Swaps in a nanobody against a phage tail assembly protein

Target, a phage tail assembly protein: MPEKIVKLSRKYEFPGGDPFDEVRLRPPTYKEIFMDGIGEPRETHLVAGQPMVVTHYEAIDRHLINICQSPRYDALSALEAHDAIDVAEAVCDFFMRQPELHKPST

Starting binder, a nanobody (VHH): EVQLVESGGGVVQPGRSLRLSCAASGFTFSSYSMHWVRQAPGKGLEWIGNIDHRHIITYNPSLKSLVTISRDDSTNTLYLQMNSLRAEDTAIYYCARESPSGLILDYWGKGTLVTVSS

The site combines a strand near the target's N-terminus (K4 to K7, preceded by P2 and E3), a helix face (I85 to D93) and a C-terminal loop (R97 to P104). The binder's CDR2 pairs with the strand and reaches the helix, while CDR3 and several framework side chains hold the loop. Numbering is sequential along each chain and follows no antibody scheme. All swaps are in the binder.

Every structure and every effect of a swap described here is inferred from a computational prediction, and none is measured.

Round 1 is I56→Y in CDR2, where the isoleucine sits between strand and helix, against target K4, V6, E89 and A90. The swap is predicted to be very harmful. The model no longer places the binder reliably, probably because the space is too tight for a tyrosine ring. The starting sequence remains the working design.

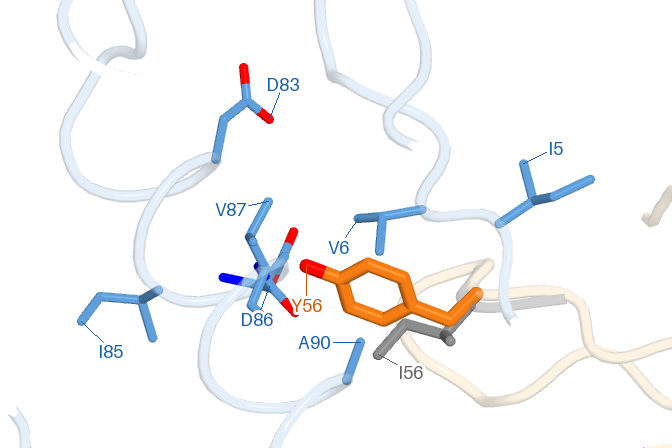
I56→Y laid onto the earlier pose near target V6, D86 and A90, with the old side chain gray, the new one orange and target residues blue. The close-ups each come from a single predicted structure, whose polar contacts are dashed; the text counts only contacts that most of the models share.

Round 2 pairs H53→K in CDR2 with L103→E in CDR3. Binder H53 has no lasting contact, and L103 forms a backbone hydrogen bond with target E100. The pair is predicted to be neutral and is not kept. K53 finds no partner either, and E103 retains the bond, which needs no particular side chain.

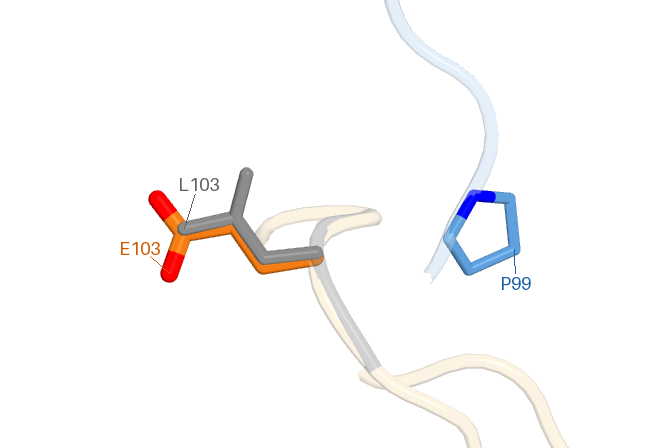
L103→E beside target P99.

Round 3 tries H55→E in CDR2, where the histidine only grazes target I5, V6 and K7. Predicted affinity holds about level. E55 rests against target K7 and makes a backbone hydrogen bond with it, but these added contacts bring no evident gain, perhaps because a carboxylate is costly to draw out of water. H55 stays.

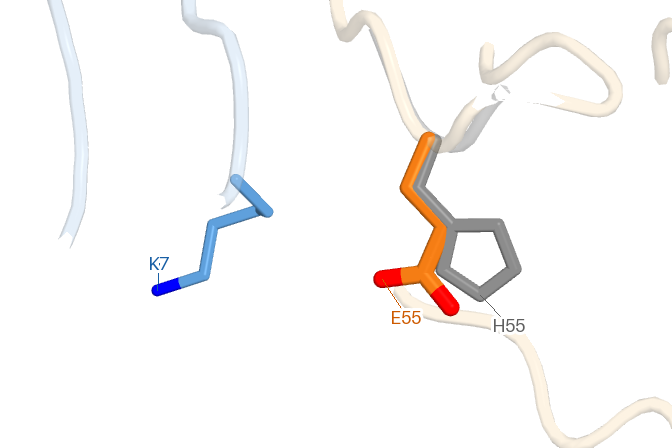
H55→E beside target K7.

Round 4 combines S99→D and L103→E in CDR3. The serine has no stable target contact, and the leucine has its backbone bond to target E100. Together they are predicted to be beneficial, and both enter the working design. The contacts do not explain the gain, since D99 stays clear of the target and E103 keeps the same bond. Round 2 hints that D99 matters, but neither swap is tested alone.

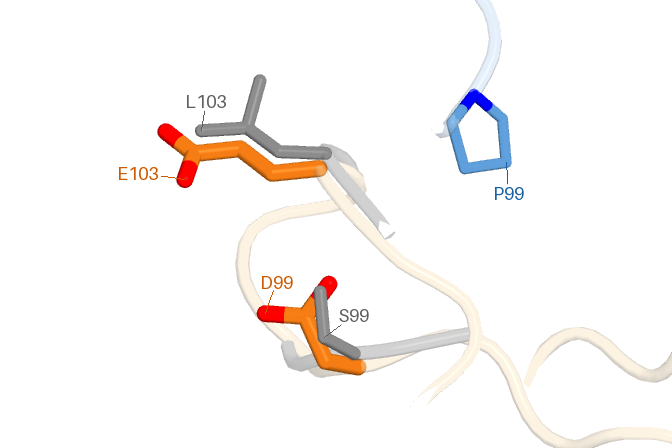
S99→D and L103→E with target P99.

Round 5 makes I57→D in CDR2 and G102→W in CDR3. Binder I57 pairs its backbone with target I5 and leans on target K7, while G102 brushes target R97, Q98 and P99. Predicted affinity falls sharply, and no dependable pose emerges. Aspartate is a poor strand former and tryptophan may crowd the loop, so either could be responsible.

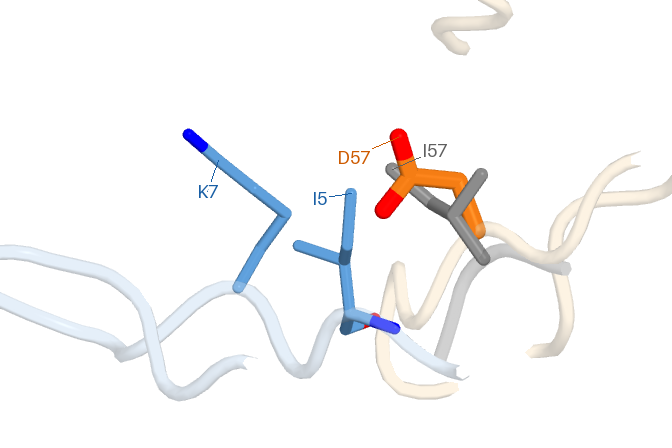
I57→D laid onto the earlier pose, with target I5 and K7.

Round 6 is D52→N, at a CDR2 aspartate that lies close to the like charge of target D93. The swap is predicted to diminish binding. N52 makes only glancing contact with target D93. Removing an apparent repulsion brings no reward, so the carboxylate may have a role the contacts miss, such as supporting the shape of CDR2.

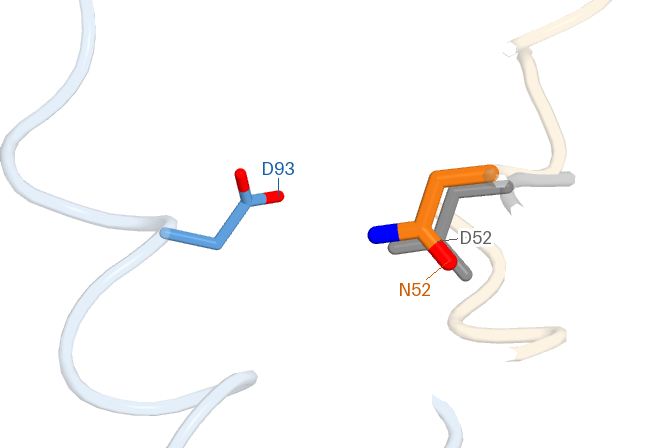
D52→N beside target D93.

Round 7 brings R54→N and T58→W, both in CDR2. Binder R54 lies against target D86 and E89 and forms a salt bridge with the former. T58 touches target P2 and K4 and hydrogen-bonds to the lysine. The pair is predicted to be strongly deleterious, and the binder's placement becomes uncertain. Asparagine cannot supply the salt bridge and tryptophan probably overfills its space, but the two effects cannot be separated.

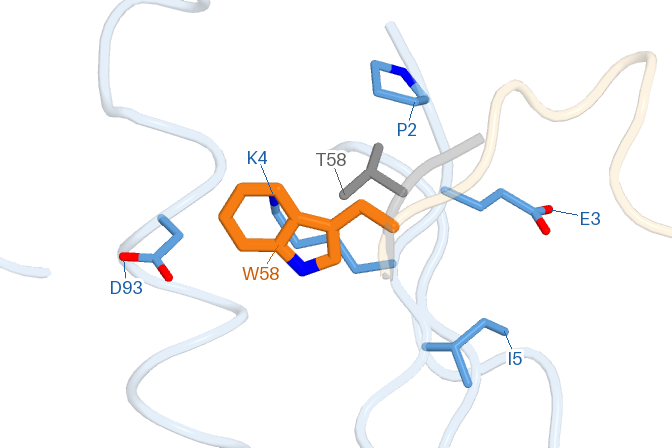
T58→W among target P2, E3, K4, I5 and D93.

Round 8 returns to the aspartate near target D93 with D52→Y. Predicted affinity decreases. Y52 only skims target E89 and D93. Binder R54 loses its salt bridge and its packing on the helix, while H55 comes to rest on target D86. The ring seems to displace the arginine, besides removing the charge at position 52.

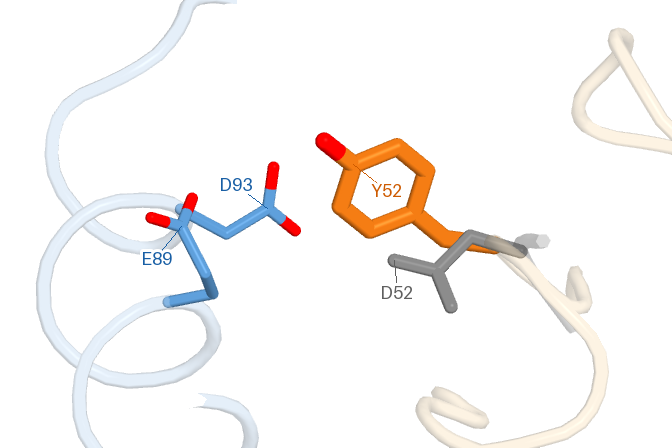
D52→Y with target E89 and D93.

Round 9 tests I57→Y with G102→T, changing the residue paired with target I5 and the glycine that skirts target R97 to P99. The combination is predicted to be very harmful. Y57 keeps the backbone bond and touches both target I5 and K7, but T102 has no steady contact and binder E103 loses its bond to target E100. A branched residue in place of glycine may reshape CDR3, though the tyrosine could also contribute.

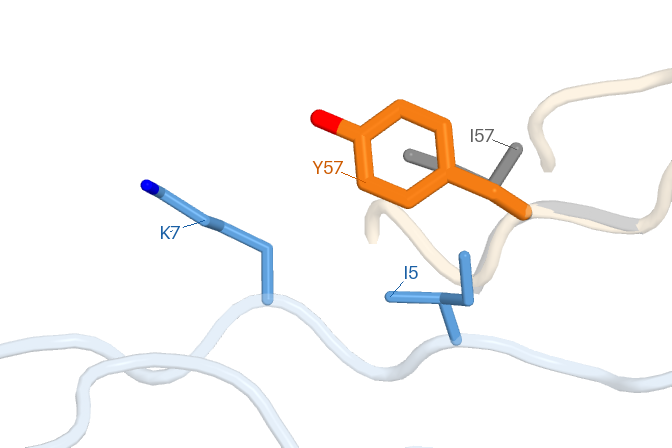
I57→Y with target I5 and K7.

Round 10 joins I57→A to L105→W in CDR3. The isoleucine lies along target I5 and K7, and the leucine sits on target P99. Predicted affinity falls steeply, leaving no trustworthy pose. Lost packing on the strand and excess bulk against the proline are both plausible causes.

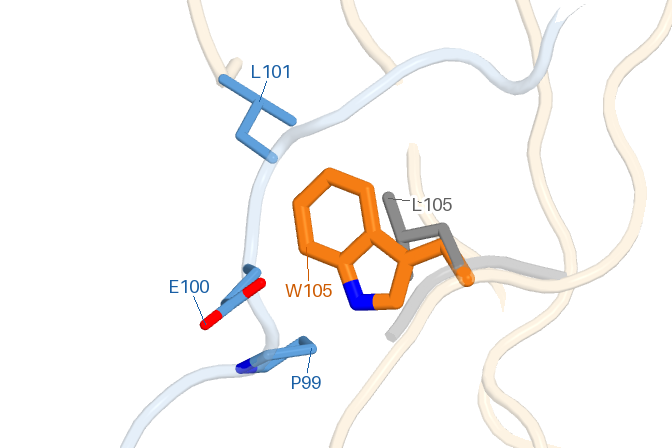
L105→W laid onto the earlier pose, with target P99, E100 and L101.

Round 11 is D52→E, again next to target D93. The swap is predicted to be harmless, with no gain, and D52 stays. E52 remains near the same like charge. Since glutamate is tolerated where asparagine and tyrosine are not, the position seems to prefer an acid, possibly because target K4 is also nearby.

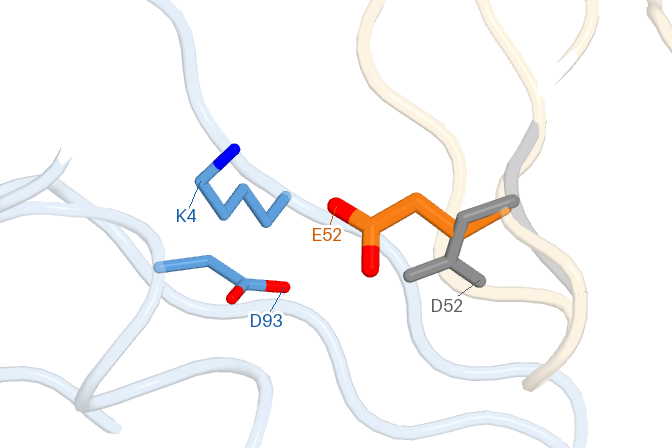
D52→E with target K4 and D93.

Round 12 tries T58→S, at the threonine that touches target P2 and K4. Predicted affinity rises, and S58 joins the working design. Serine keeps the hydrogen bond to target K4 and the contact with P2, but no longer packs against the lysine. Elsewhere, binder L45 gains a contact with target K103. Dropping the methyl group while keeping the hydroxyl may let the target's N-terminus settle more comfortably.

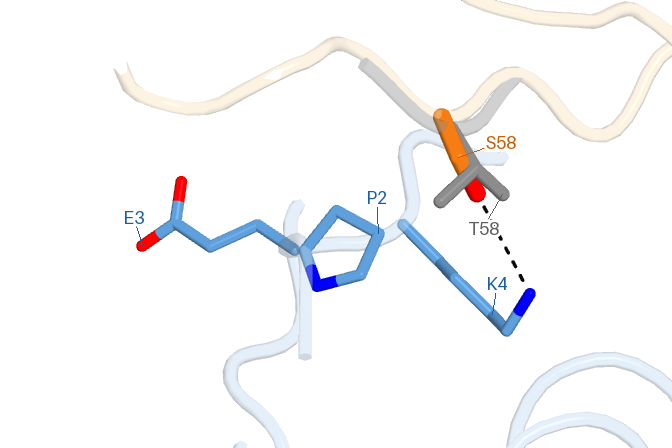
T58→S with target P2, E3 and K4.

Round 13 makes S58→F, replacing the serine that touches target P2 and bonds to target K4. This is predicted to diminish binding greatly, and the model cannot settle on a pose. Phenylalanine has no hydroxyl and is far larger, which supports the idea of a cramped site suited to a small polar residue.

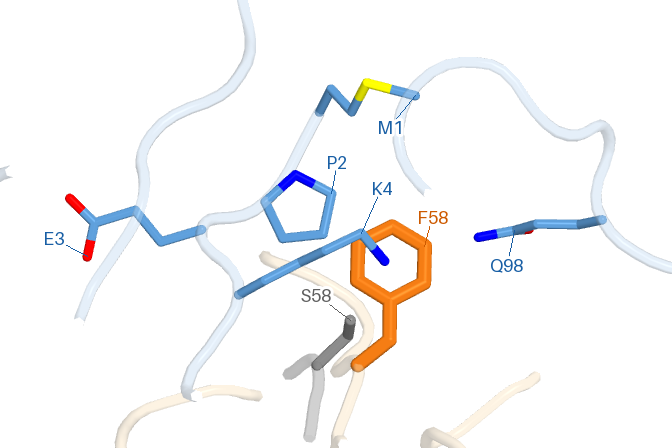
S58→F among target M1, P2, E3, K4 and Q98.

Round 14 pairs G102→T with I104→Y in CDR3. The glycine lightly touches target R97 to P99, and the isoleucine grazes target P99 and E100. The pair is predicted to be highly deleterious. Neither new residue holds a contact, binder E103 loses its bond to target E100, and binder L45 leaves target K103. Both variants carrying T102 lose that backbone bond, which suggests the loop relies on glycine, although G102→T is never isolated.

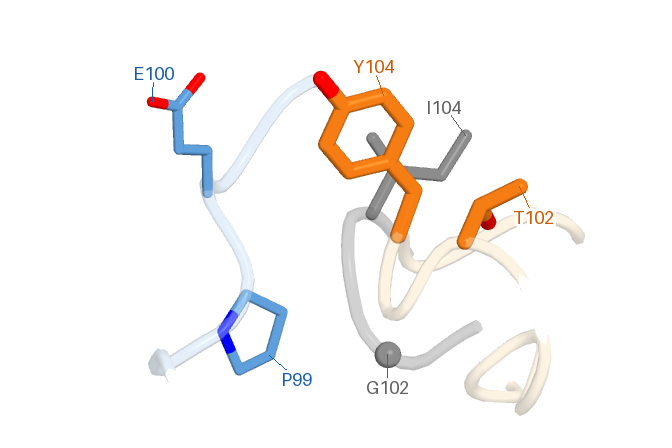
G102→T and I104→Y with target P99 and E100.

Round 15 makes S58→T and E103→T, at residues that hydrogen-bond to target K4 and E100 respectively. Predicted affinity decreases. T58 packs against target K4 again, the contact of binder L45 with target K103 disappears, and T103 preserves the backbone bond. Undoing round 12 could be enough to explain the result, so the effect of T103 is unclear.

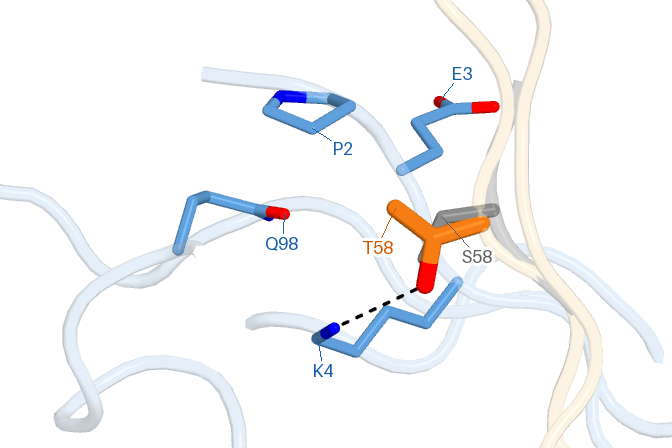
S58→T with target P2, E3, K4 and Q98.

Round 16 is H55→W, at the histidine that hardly reaches target I5 to K7. The swap is predicted to boost binding and is carried into the working design. W55 lies against target K7 and forms a backbone hydrogen bond with it. Glutamate makes the same contacts in round 3 without benefit, so the gain probably comes from the indole, a broad surface well suited to a lysine's aliphatic stem and positive charge.

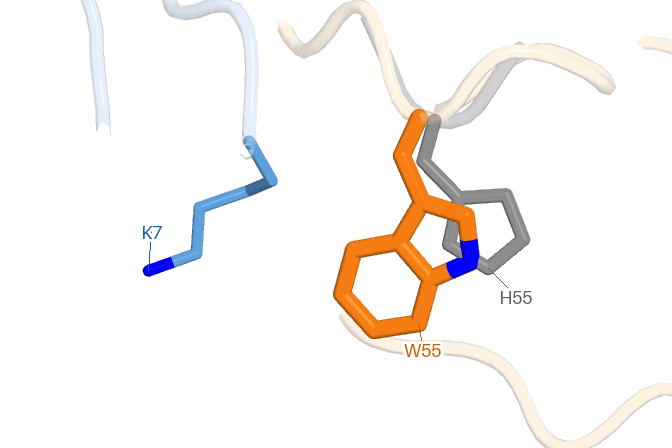
H55→W beside target K7.

Round 17 tries I57→W, at the isoleucine bonded to target I5 and resting on target K7. Predicted affinity falls a long way, and I57 stays. W57 keeps the backbone bond and touches target I5, K7 and E22, so the contacts do not account for the loss. A β-branched side chain may support the strand pairing better, which would fit the poor showing of every variant that replaces I57.

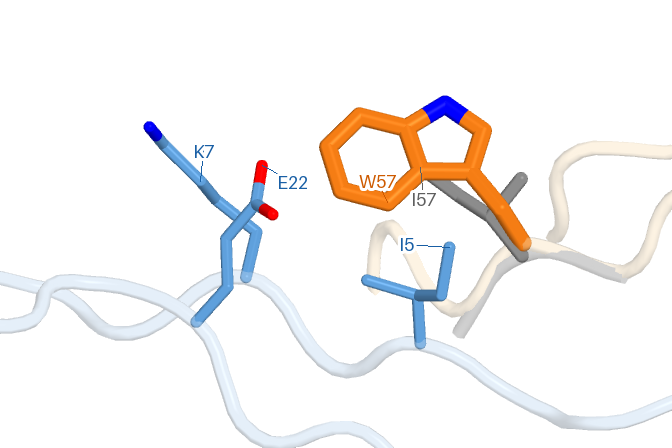
I57→W with target I5, K7 and E22.

The best design overall is the working design from round 16, carrying H55→W, T58→S, S99→D and L103→E. Its predicted binding is far better than that of the start, and its interface is modelled with confidence.

Final binder: EVQLVESGGGVVQPGRSLRLSCAASGFTFSSYSMHWVRQAPGKGLEWIGNIDHRWIISYNPSLKSLVTISRDDSTNTLYLQMNSLRAEDTAIYYCAREDPSGEILDYWGKGTLVTVSS

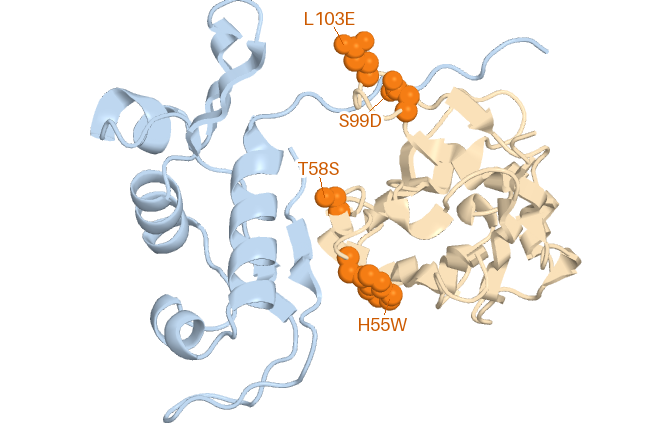
The whole final complex, with the target pale blue, the binder pale orange and the side chains that differ from the start as orange spheres.

Against this target, the predictions favor a CDR2 that pairs with the N-terminal strand and fits closely around it. That means tryptophan at binder position 55 against target K7, a compact hydrophobic I56 between strand and helix, a β-branched I57 paired with target I5, and a small hydroxyl at 58 for target K4, with serine preferred to threonine. They also favor an acid at binder position 52, despite the nearby target D93. The modelled interface retains salt bridges from binder R54 to target D86 and from binder K64 to target E3.

At the target's C-terminal loop, the predictions favor a CDR3 that keeps G102 and the backbone bond from position 103 to target E100, with binder D99 and E103 helpful as a pair. Binder H35, E98 and L105 surround target P99. Framework V37, L45 and W47 give target L101 a hydrophobic seat, and the aromatic Y94 and W108 cover target H102 to P104, though no swap tests these framework positions.

The predictions disfavor aromatic bulk at binder positions 56, 57 and 58, loss of the charge at 52 and, less certainly, larger residues at 102, 104 and 105. They also show that an added contact is no guarantee of better predicted binding.